How can an antibody hold a surface that mixes oily side chains with acidic ones and with exposed backbone? The site on this YlzJ-like protein from Lysinibacillus has all three, spread over strands, loops and a short helix. Everything described here, structures and binding alike, is predicted by computer, and nothing comes from an assay.

The target: MGRNLEQININFCEQNGDVIITYDINDSLAALIPNVGDVVNIDGNYRAVSERAFTYSPRTITVTIYLEEL

The starting antibody Fv: VH: DVKLQESGGGSVKLGGSLKLSCVVSGFDVNENVMSWVRQTPEKRLELVAVIAPFSLTKYYPDNVKGRFTISRDNAENTLYLQMSSLKSEDTALYYCARLNYLDASFDYWGQGTSVTVSS VL: DIQLTQSPASLAVSLGQRATISCRASQSLSDDDYSLLHWYQHKPGQPPKLLIKYASELESGVPARFSGSGSGTDFTLNIHPVEEEDTATYYCQHILDLPLTFGGGTKLEIK

Here is the predicted structure of the unmutated complex.
Amino acid sequence: MGRNLEQININFCEQNGDVIITYDINDSLAALIPNVGDVVNIDGNYRAVSERAFTYSPRTITVTIYLEEL
Amino acid sequence: DVKLQESGGGSVKLGGSLKLSCVVSGFDVNENVMSWVRQTPEKRLELVAVIAPFSLTKYYPDNVKGRFTISRDNAENTLYLQMSSLKSEDTALYYCARLNYLDASFDYWGQGTSVTVSS
Amino acid sequence: DIQLTQSPASLAVSLGQRATISCRASQSLSDDDYSLLHWYQHKPGQPPKLLIKYASELESGVPARFSGSGSGTDFTLNIHPVEEEDTATYYCQHILDLPLTFGGGTKLEIK
Repeated sequence: MGRNLEQININFCEQNGDVIITYDINDSLAALIPNVGDVVNIDGNYRAVSERAFTYSPRTITVTIYLEEL
Repeated sequence: DVKLQESGGGSVKLGGSLKLSCVVSGFDVNENVMSWVRQTPEKRLELVAVIAPFSLTKYYPDNVKGRFTISRDNAENTLYLQMSSLKSEDTALYYCARLNYLDASFDYWGQGTSVTVSS
Repeated sequence: DIQLTQSPASLAVSLGQRATISCRASQSLSDDDYSLLHWYQHKPGQPPKLLIKYASELESGVPARFSGSGSGTDFTLNIHPVEEEDTATYYCQHILDLPLTFGGGTKLEIK
């Protein structure tokens, strides 16, 4: 157990599950996690969020964000 | 070296519009949580806008929602605040600031740009 | 929204003495073993500067004469001994959820 319980792990993934970007965000900032239909910019490439999946464990929350082409 | 430099402040009449800019060097604005924080004449500090890393997801407190828009230009590494329908209570010194996404502290600030809203 | 009430609004402290600044939250800022509160120093003509994270963790480069304590709803920033350069306004900030809000500020003057 550590201070990481205050943080949410974010994964941006391709439709096949390949992780493009991963980072943690403080849970006070959870409202900043993209929703389905939001647009993200990864290295100048604009993508849309097609799905969000939440994985809960006693020590972590992971949000997996699946991206599709615009 | 990290540097945030605001510009675009000035005097504007009630109901007017103004666009603030913040040029950033030393880190990538697309990869960080960026914000605008203002200091009122009463010396209160107030968050007015936040933009998420890697996305167009934004947060606004109720008193500016619908009137202010935060945005960024990744090619110019620049943060913006578009203000419209300005009110007298919007008179303040406006700071560009980074929110550290791990602990939610405001760890880098610019020098501020002054906005005065007059009748 | 979470309200942070700072007291006093201003104080004058003799060089070398102790300054004590309080911050009270409208609800508990405790999350397990962590206090979700930060302290900032704001000198005129400069941007605010982070001093203390999580109520008591000194930021790198901050002199040891600054200290923080408290839990739940009641928090304290102490400066001892007070130096000339400590003339500033001090703000607390919570990190429970958005909107992140600040206390009203406490102005410290050296008399």

Residues are numbered sequentially along each chain. Each variant is made from, and compared with, the parent sequence, meaning the best design so far.

What happens with tryptophan in place of light-chain Tyr34, a CDR-L1 residue with no steady hold on the target?

Prediction: The variant ranks about level with the parent sequence. Tryptophan reaches target Leu5, but this peripheral contact seems to be worth little.

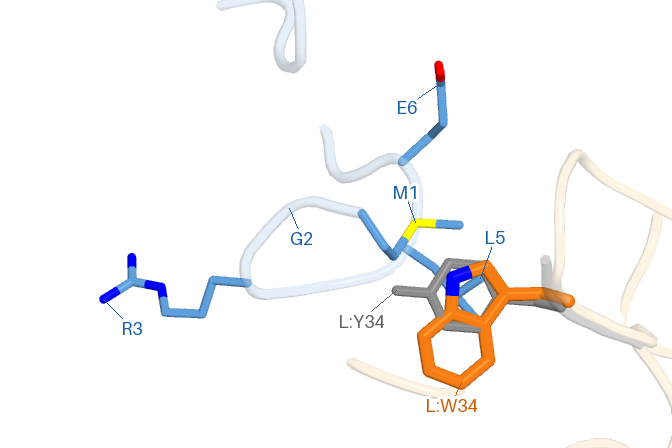
Tryptophan in place of light-chain Tyr34 near target Leu5 and Glu6, with the old side chain gray, the new one orange and target residues blue. In every panel, a dashed line is a polar contact in that particular model; only those that persist from model to model count as bonds in the text.

Heavy-chain Leu102 in CDR-H3 lies against target Gln7 and Asp24, and its backbone hydrogen-bonds to target Gln7 and Asn26. How does isoleucine fare in its place?

Prediction: Modelled binding is essentially unchanged. Of those contacts only the Asn26 bond survives, while heavy-chain Tyr101 gains contact with target Tyr23, perhaps offsetting the loss.

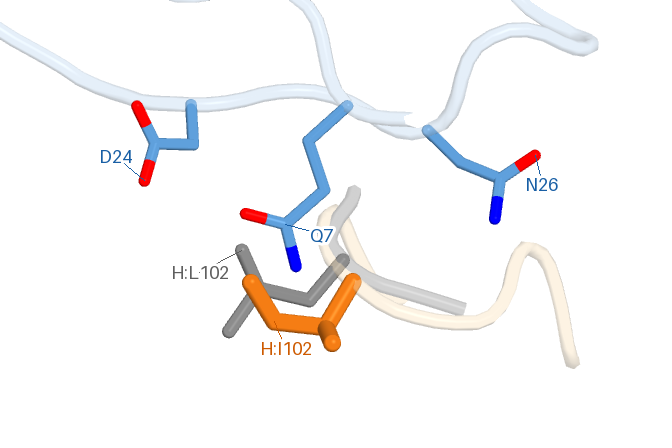
Isoleucine in place of heavy-chain Leu102, with target Gln7, Asp24 and Asn26.

What about leucine in place of light-chain Asp97, which only grazes target Ser28 from CDR-L3?

Prediction: The ranking holds steady. Leucine is just as marginal a neighbor of Ser28, which may be why removing the charge matters little. Heavy-chain Tyr101 picks up target Ile25 without evident benefit.

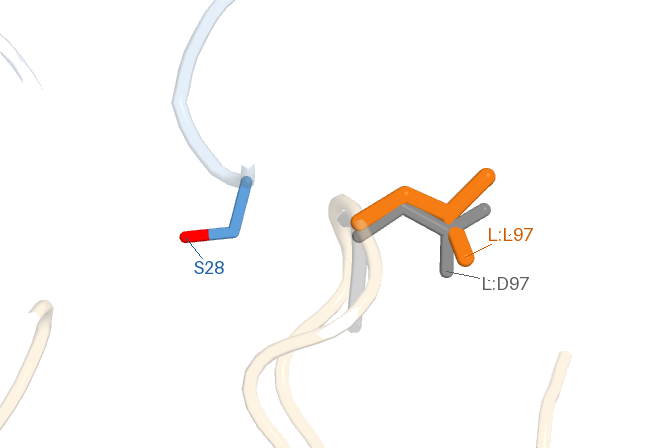
Leucine in place of light-chain Asp97, with target Ser28.

How does flexible methionine do in place of the unengaged light-chain Tyr34?

Prediction: It performs much like the parent sequence in silico. Methionine merely brushes target Glu6, probably too lightly to count.

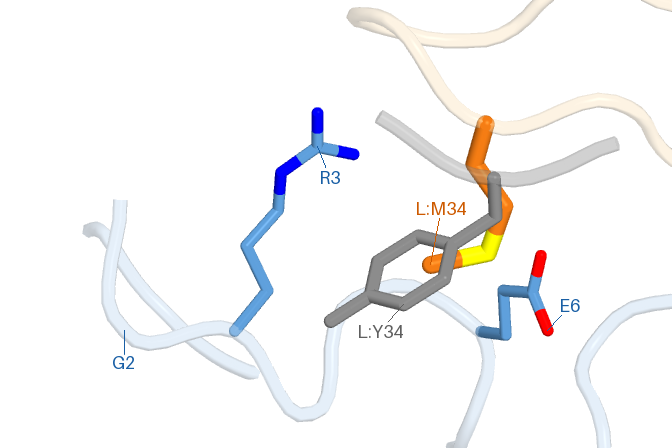
Methionine in place of light-chain Tyr34, with target Gly2, Arg3 and Glu6.

In CDR-H2, heavy-chain Val50 rests on Leu32 of the target helix, and heavy-chain Tyr59 skims the same residue. What follows from tryptophan in place of both?

Prediction: The variant is far less likely to bind, by the model, which finds no reliable arrangement of the complex. Two bulky rings may crowd the space around Leu32, though neither substitution can be blamed individually.

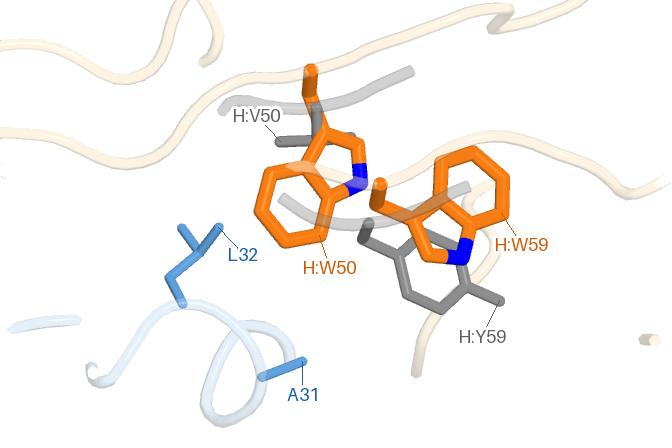
Tryptophans in place of heavy-chain Val50 and Tyr59, with target Ala31 and Leu32.

Light-chain Asp32 in CDR-L1 makes no lasting target contact. What does asparagine in its place do?

Prediction: The modelled interaction stays about as strong. Asparagine lightly meets target Glu6, and heavy-chain Tyr101 gains target Ile25. Removing a negative charge near a glutamate could help in principle, but this one appears too peripheral.

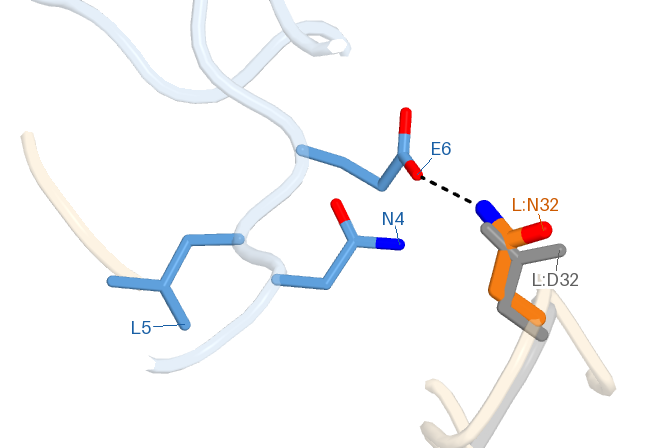
Asparagine in place of light-chain Asp32, with target Asn4, Leu5 and Glu6.

And what of glutamate in place of light-chain Tyr34, still without a steady partner?

Prediction: The ranking again hardly moves. The new carboxylate lies near target Glu6, but water may screen the repulsion. Aromatic, flexible and acidic replacements are all tolerated here.

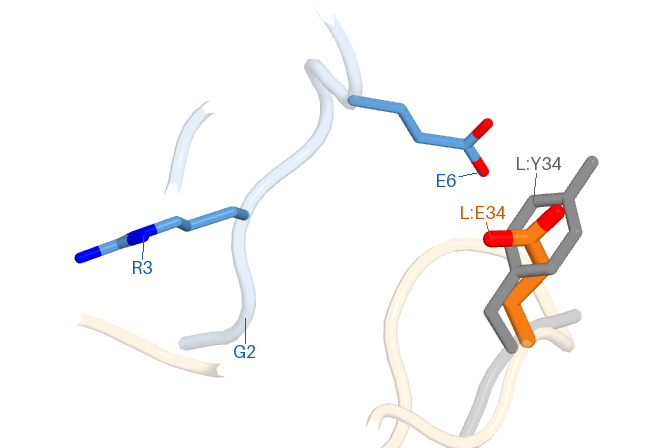
Glutamate in place of light-chain Tyr34, with target Gly2, Arg3 and Glu6.

Heavy-chain Phe54 in CDR-H2 nestles against target Phe12, Ile21 and Tyr23, while its backbone hydrogen-bonds to that of target Asn41. What is the effect of serine in its place?

Prediction: Predicted binding is much weaker, and the model cannot place the antibody with confidence. A small polar side chain cannot cover this hydrophobic cluster, which suggests that the ring is an anchor.

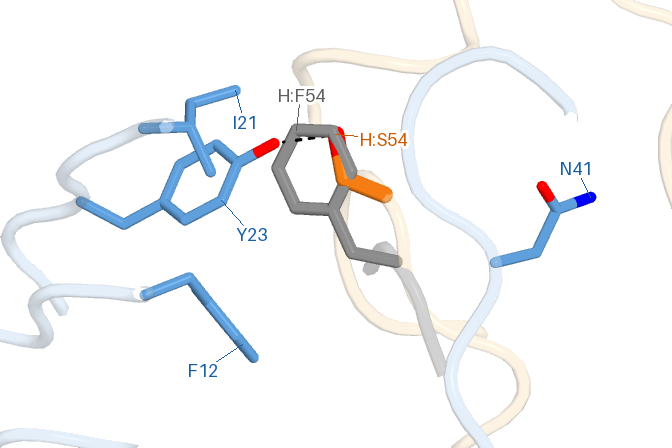
Serine in place of heavy-chain Phe54, with target Phe12, Ile21, Tyr23 and Asn41.

Heavy-chain Tyr101 in CDR-H3 leans on target Asp24 and pairs backbones with target Asn26, while light-chain Leu100 in CDR-L3 grazes target Ser28 and Leu29. What happens with tryptophan in place of Tyr101 and arginine in place of Leu100?

Prediction: The pair underperforms badly in silico, leaving no trustworthy complex to inspect. The larger ring might disturb the backbone pairing, or the charge might be poorly accommodated beside Leu29. This variant cannot separate the two.

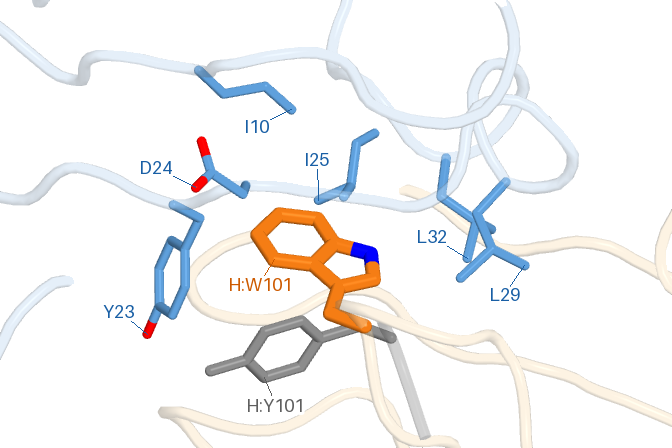
Tryptophan in place of heavy-chain Tyr101, with target residues including Tyr23, Asp24 and Ile25.

Heavy-chain Leu102 contacts target Gln7, Asp24 and Asn26, and light-chain Leu100 is only just within reach of target Ser28 and Leu29. What about tyrosine in place of Leu102 together with phenylalanine in place of Leu100?

Prediction: The variant ranks higher, and both substitutions enter the parent sequence. Tyrosine lies against target Leu5 and Gln7 and keeps the backbone bond to Asn26, while phenylalanine settles onto Ser28 and Leu29. Fuller packing plausibly outweighs the lost contacts, which include a backbone bond from light-chain Leu98 to Ser28. How the credit divides is unknown.

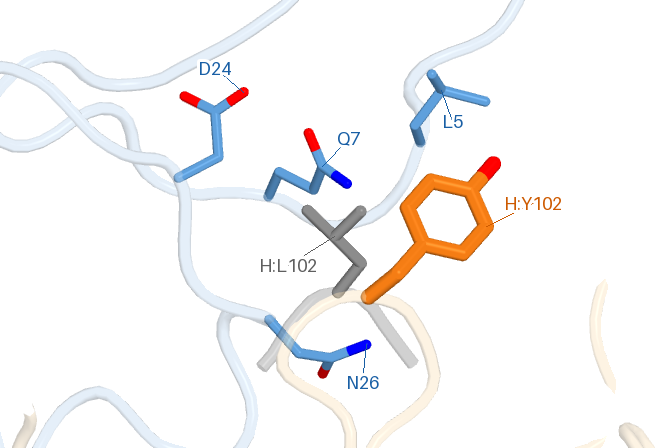
Tyrosine in place of heavy-chain Leu102, with target Leu5, Gln7, Asp24 and Asn26.

Heavy-chain Phe54 covers target Phe12, Ile21 and Tyr23, and light-chain Phe100 now covers target Ser28 and Leu29. How does the design respond to asparagine in place of Phe54 and leucine in place of Phe100?

Prediction: The modelled interaction gets weaker. Asparagine retains the backbone bond to target Asn41 but loses the hydrophobic cluster, and leucine again makes only glancing contact. Heavy-chain Leu99 gains target Leu29, apparently too little compensation. The serine result points to position 54, but both losses may contribute.

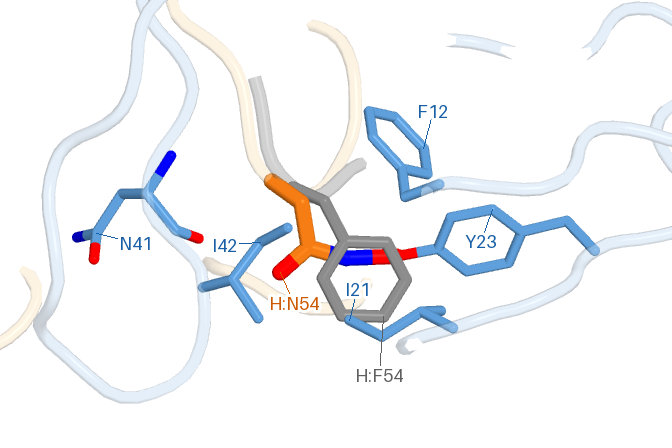
Asparagine in place of heavy-chain Phe54, with target Phe12, Ile21, Tyr23, Asn41 and Ile42.

Heavy-chain Tyr59 skims target Ala31 and Leu32. What does phenylalanine in its place change?

Prediction: There is no appreciable shift in rank. The ring keeps the same light contacts, so the hydroxyl appears dispensable.

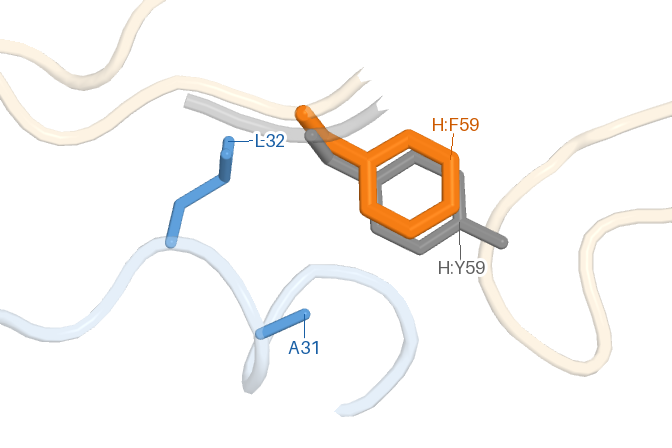
Phenylalanine in place of heavy-chain Tyr59, with target Ala31 and Leu32.

Heavy-chain Leu56 in CDR-H2 meets Val39 on a target strand through both side-chain packing and a backbone hydrogen bond. How does phenylalanine fare in its place?

Prediction: Predicted binding is stronger, and the substitution is carried forward. The ring spans target Val39 and Tyr46, and this broader nonpolar contact is the likely gain. It comes despite losing the backbone bond and a hydrogen bond from heavy-chain Thr57 to target Asp38, and despite heavy-chain Glu31 approaching the like-charged target Asp43.

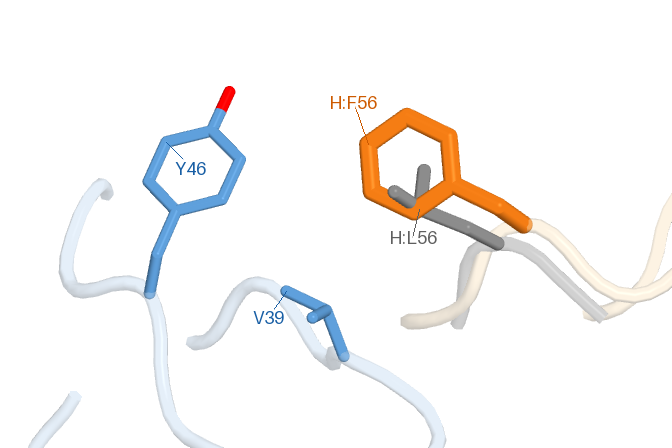
Phenylalanine in place of heavy-chain Leu56, with target Val39 and Tyr46.

Light-chain Ser35 in CDR-L1 has no consistent contact with the target. What comes of asparagine in its place?

Prediction: The variant outperforms the parent sequence in silico and replaces it. Asparagine makes no steady target contact either, so the contacts do not explain the gain. An effect on loop shape is possible but unproven.

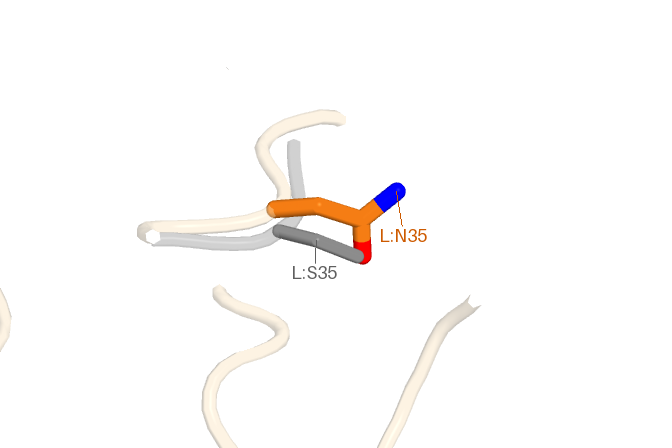
Asparagine in place of light-chain Ser35, with no target residue close enough to draw.

Heavy-chain Thr57 in CDR-H2 rests on target Leu32, and light-chain Leu96 in CDR-L3 brushes target Ser28. What results from arginine in place of Thr57 and glutamate in place of Leu96?

Prediction: The variant is about as likely to bind, by the model, and is not kept. Arginine maintains the Leu32 contact, hydrogen-bonds to the backbone of target Ile33 and forms a salt bridge with target Asp38. Glutamate stays at the fringe of Ser28, and heavy-chain Phe54 gains target Ile42. The cost of stripping water from charged groups may cancel the new bonds, or the substitutions may offset each other.

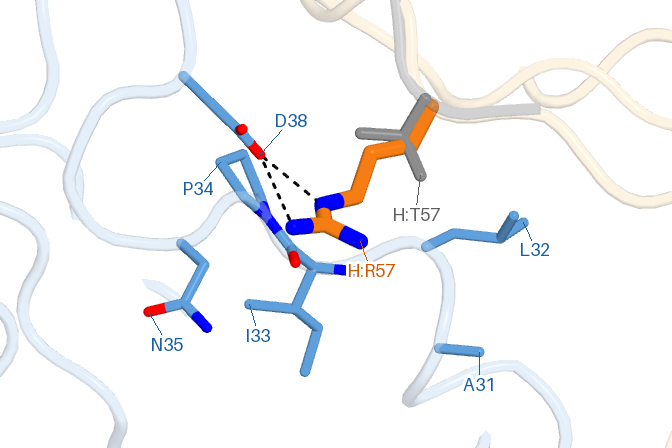
Arginine in place of heavy-chain Thr57, with target residues including Leu32, Ile33 and Asp38.

What happens with tyrosine in place of heavy-chain Phe54, the ring against target Phe12, Ile21 and Tyr23?

Prediction: The variant ranks lower. Tyrosine keeps that packing and the backbone bond to target Asn41, so lost contacts are not the explanation. Its hydroxyl may be costly to bury in nonpolar surroundings.

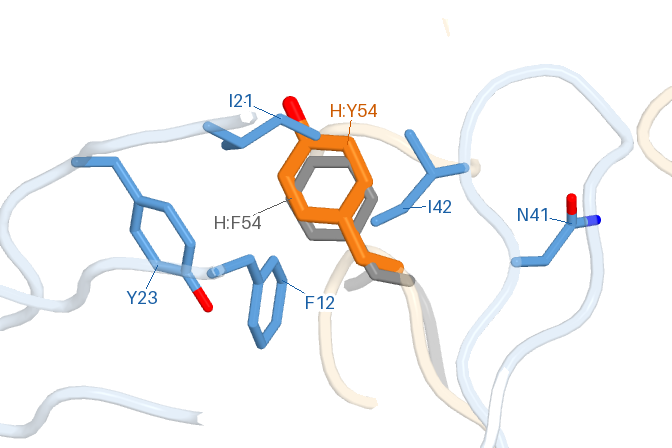
Tyrosine in place of heavy-chain Phe54, with target Phe12, Ile21, Tyr23, Asn41 and Ile42.

The best design overall therefore carries heavy-chain Phe56 and Tyr102 with light-chain Asn35 and Phe100. It ranks far above the start, and its interface is predicted with confidence.

Its sequence: VH: DVKLQESGGGSVKLGGSLKLSCVVSGFDVNENVMSWVRQTPEKRLELVAVIAPFSFTKYYPDNVKGRFTISRDNAENTLYLQMSSLKSEDTALYYCARLNYYDASFDYWGQGTSVTVSS VL: DIQLTQSPASLAVSLGQRATISCRASQSLSDDDYNLLHWYQHKPGQPPKLLIKYASELESGVPARFSGSGSGTDFTLNIHPVEEEDTATYYCQHILDLPFTFGGGTKLEIK

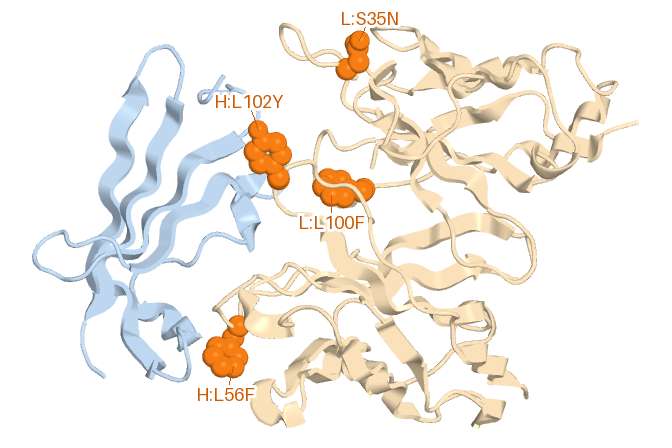
The whole final complex, with the target pale blue, the antibody pale orange and side chains that differ from the start as orange spheres.

What, then, does this target want from a binder? The predictions chiefly favor well-fitted aromatic rings. Heavy-chain position 54 suits phenylalanine, against target Phe12, Ile21 and Tyr23, and heavy-chain position 56 suits another, across target Val39 and Tyr46. Heavy-chain Tyr102, beside target Gln7 and Asp24 in the final model, is favored jointly with light-chain Phe100 on target Ser28 and Leu29. Compact heavy-chain Val33, Val50, Ala52 and Thr57 surround target Leu32, and backbone hydrogen bonds tie heavy-chain Phe54 to target Asn41 and heavy-chain Tyr101 and Tyr102 to target Asn26.

At the margins, asparagine is favored at light-chain position 35 for unclear reasons. Charge changes at light-chain positions 32, 34 and 97 make little predicted difference, although light-chain Tyr34 does reach target Asn4 and Glu6 in the final model. The predictions argue against polar groups at heavy-chain position 54, even a hydroxyl on the ring. They also disfavor paired tryptophans at heavy-chain positions 50 and 59, and heavy-chain Trp101 combined with light-chain Arg100.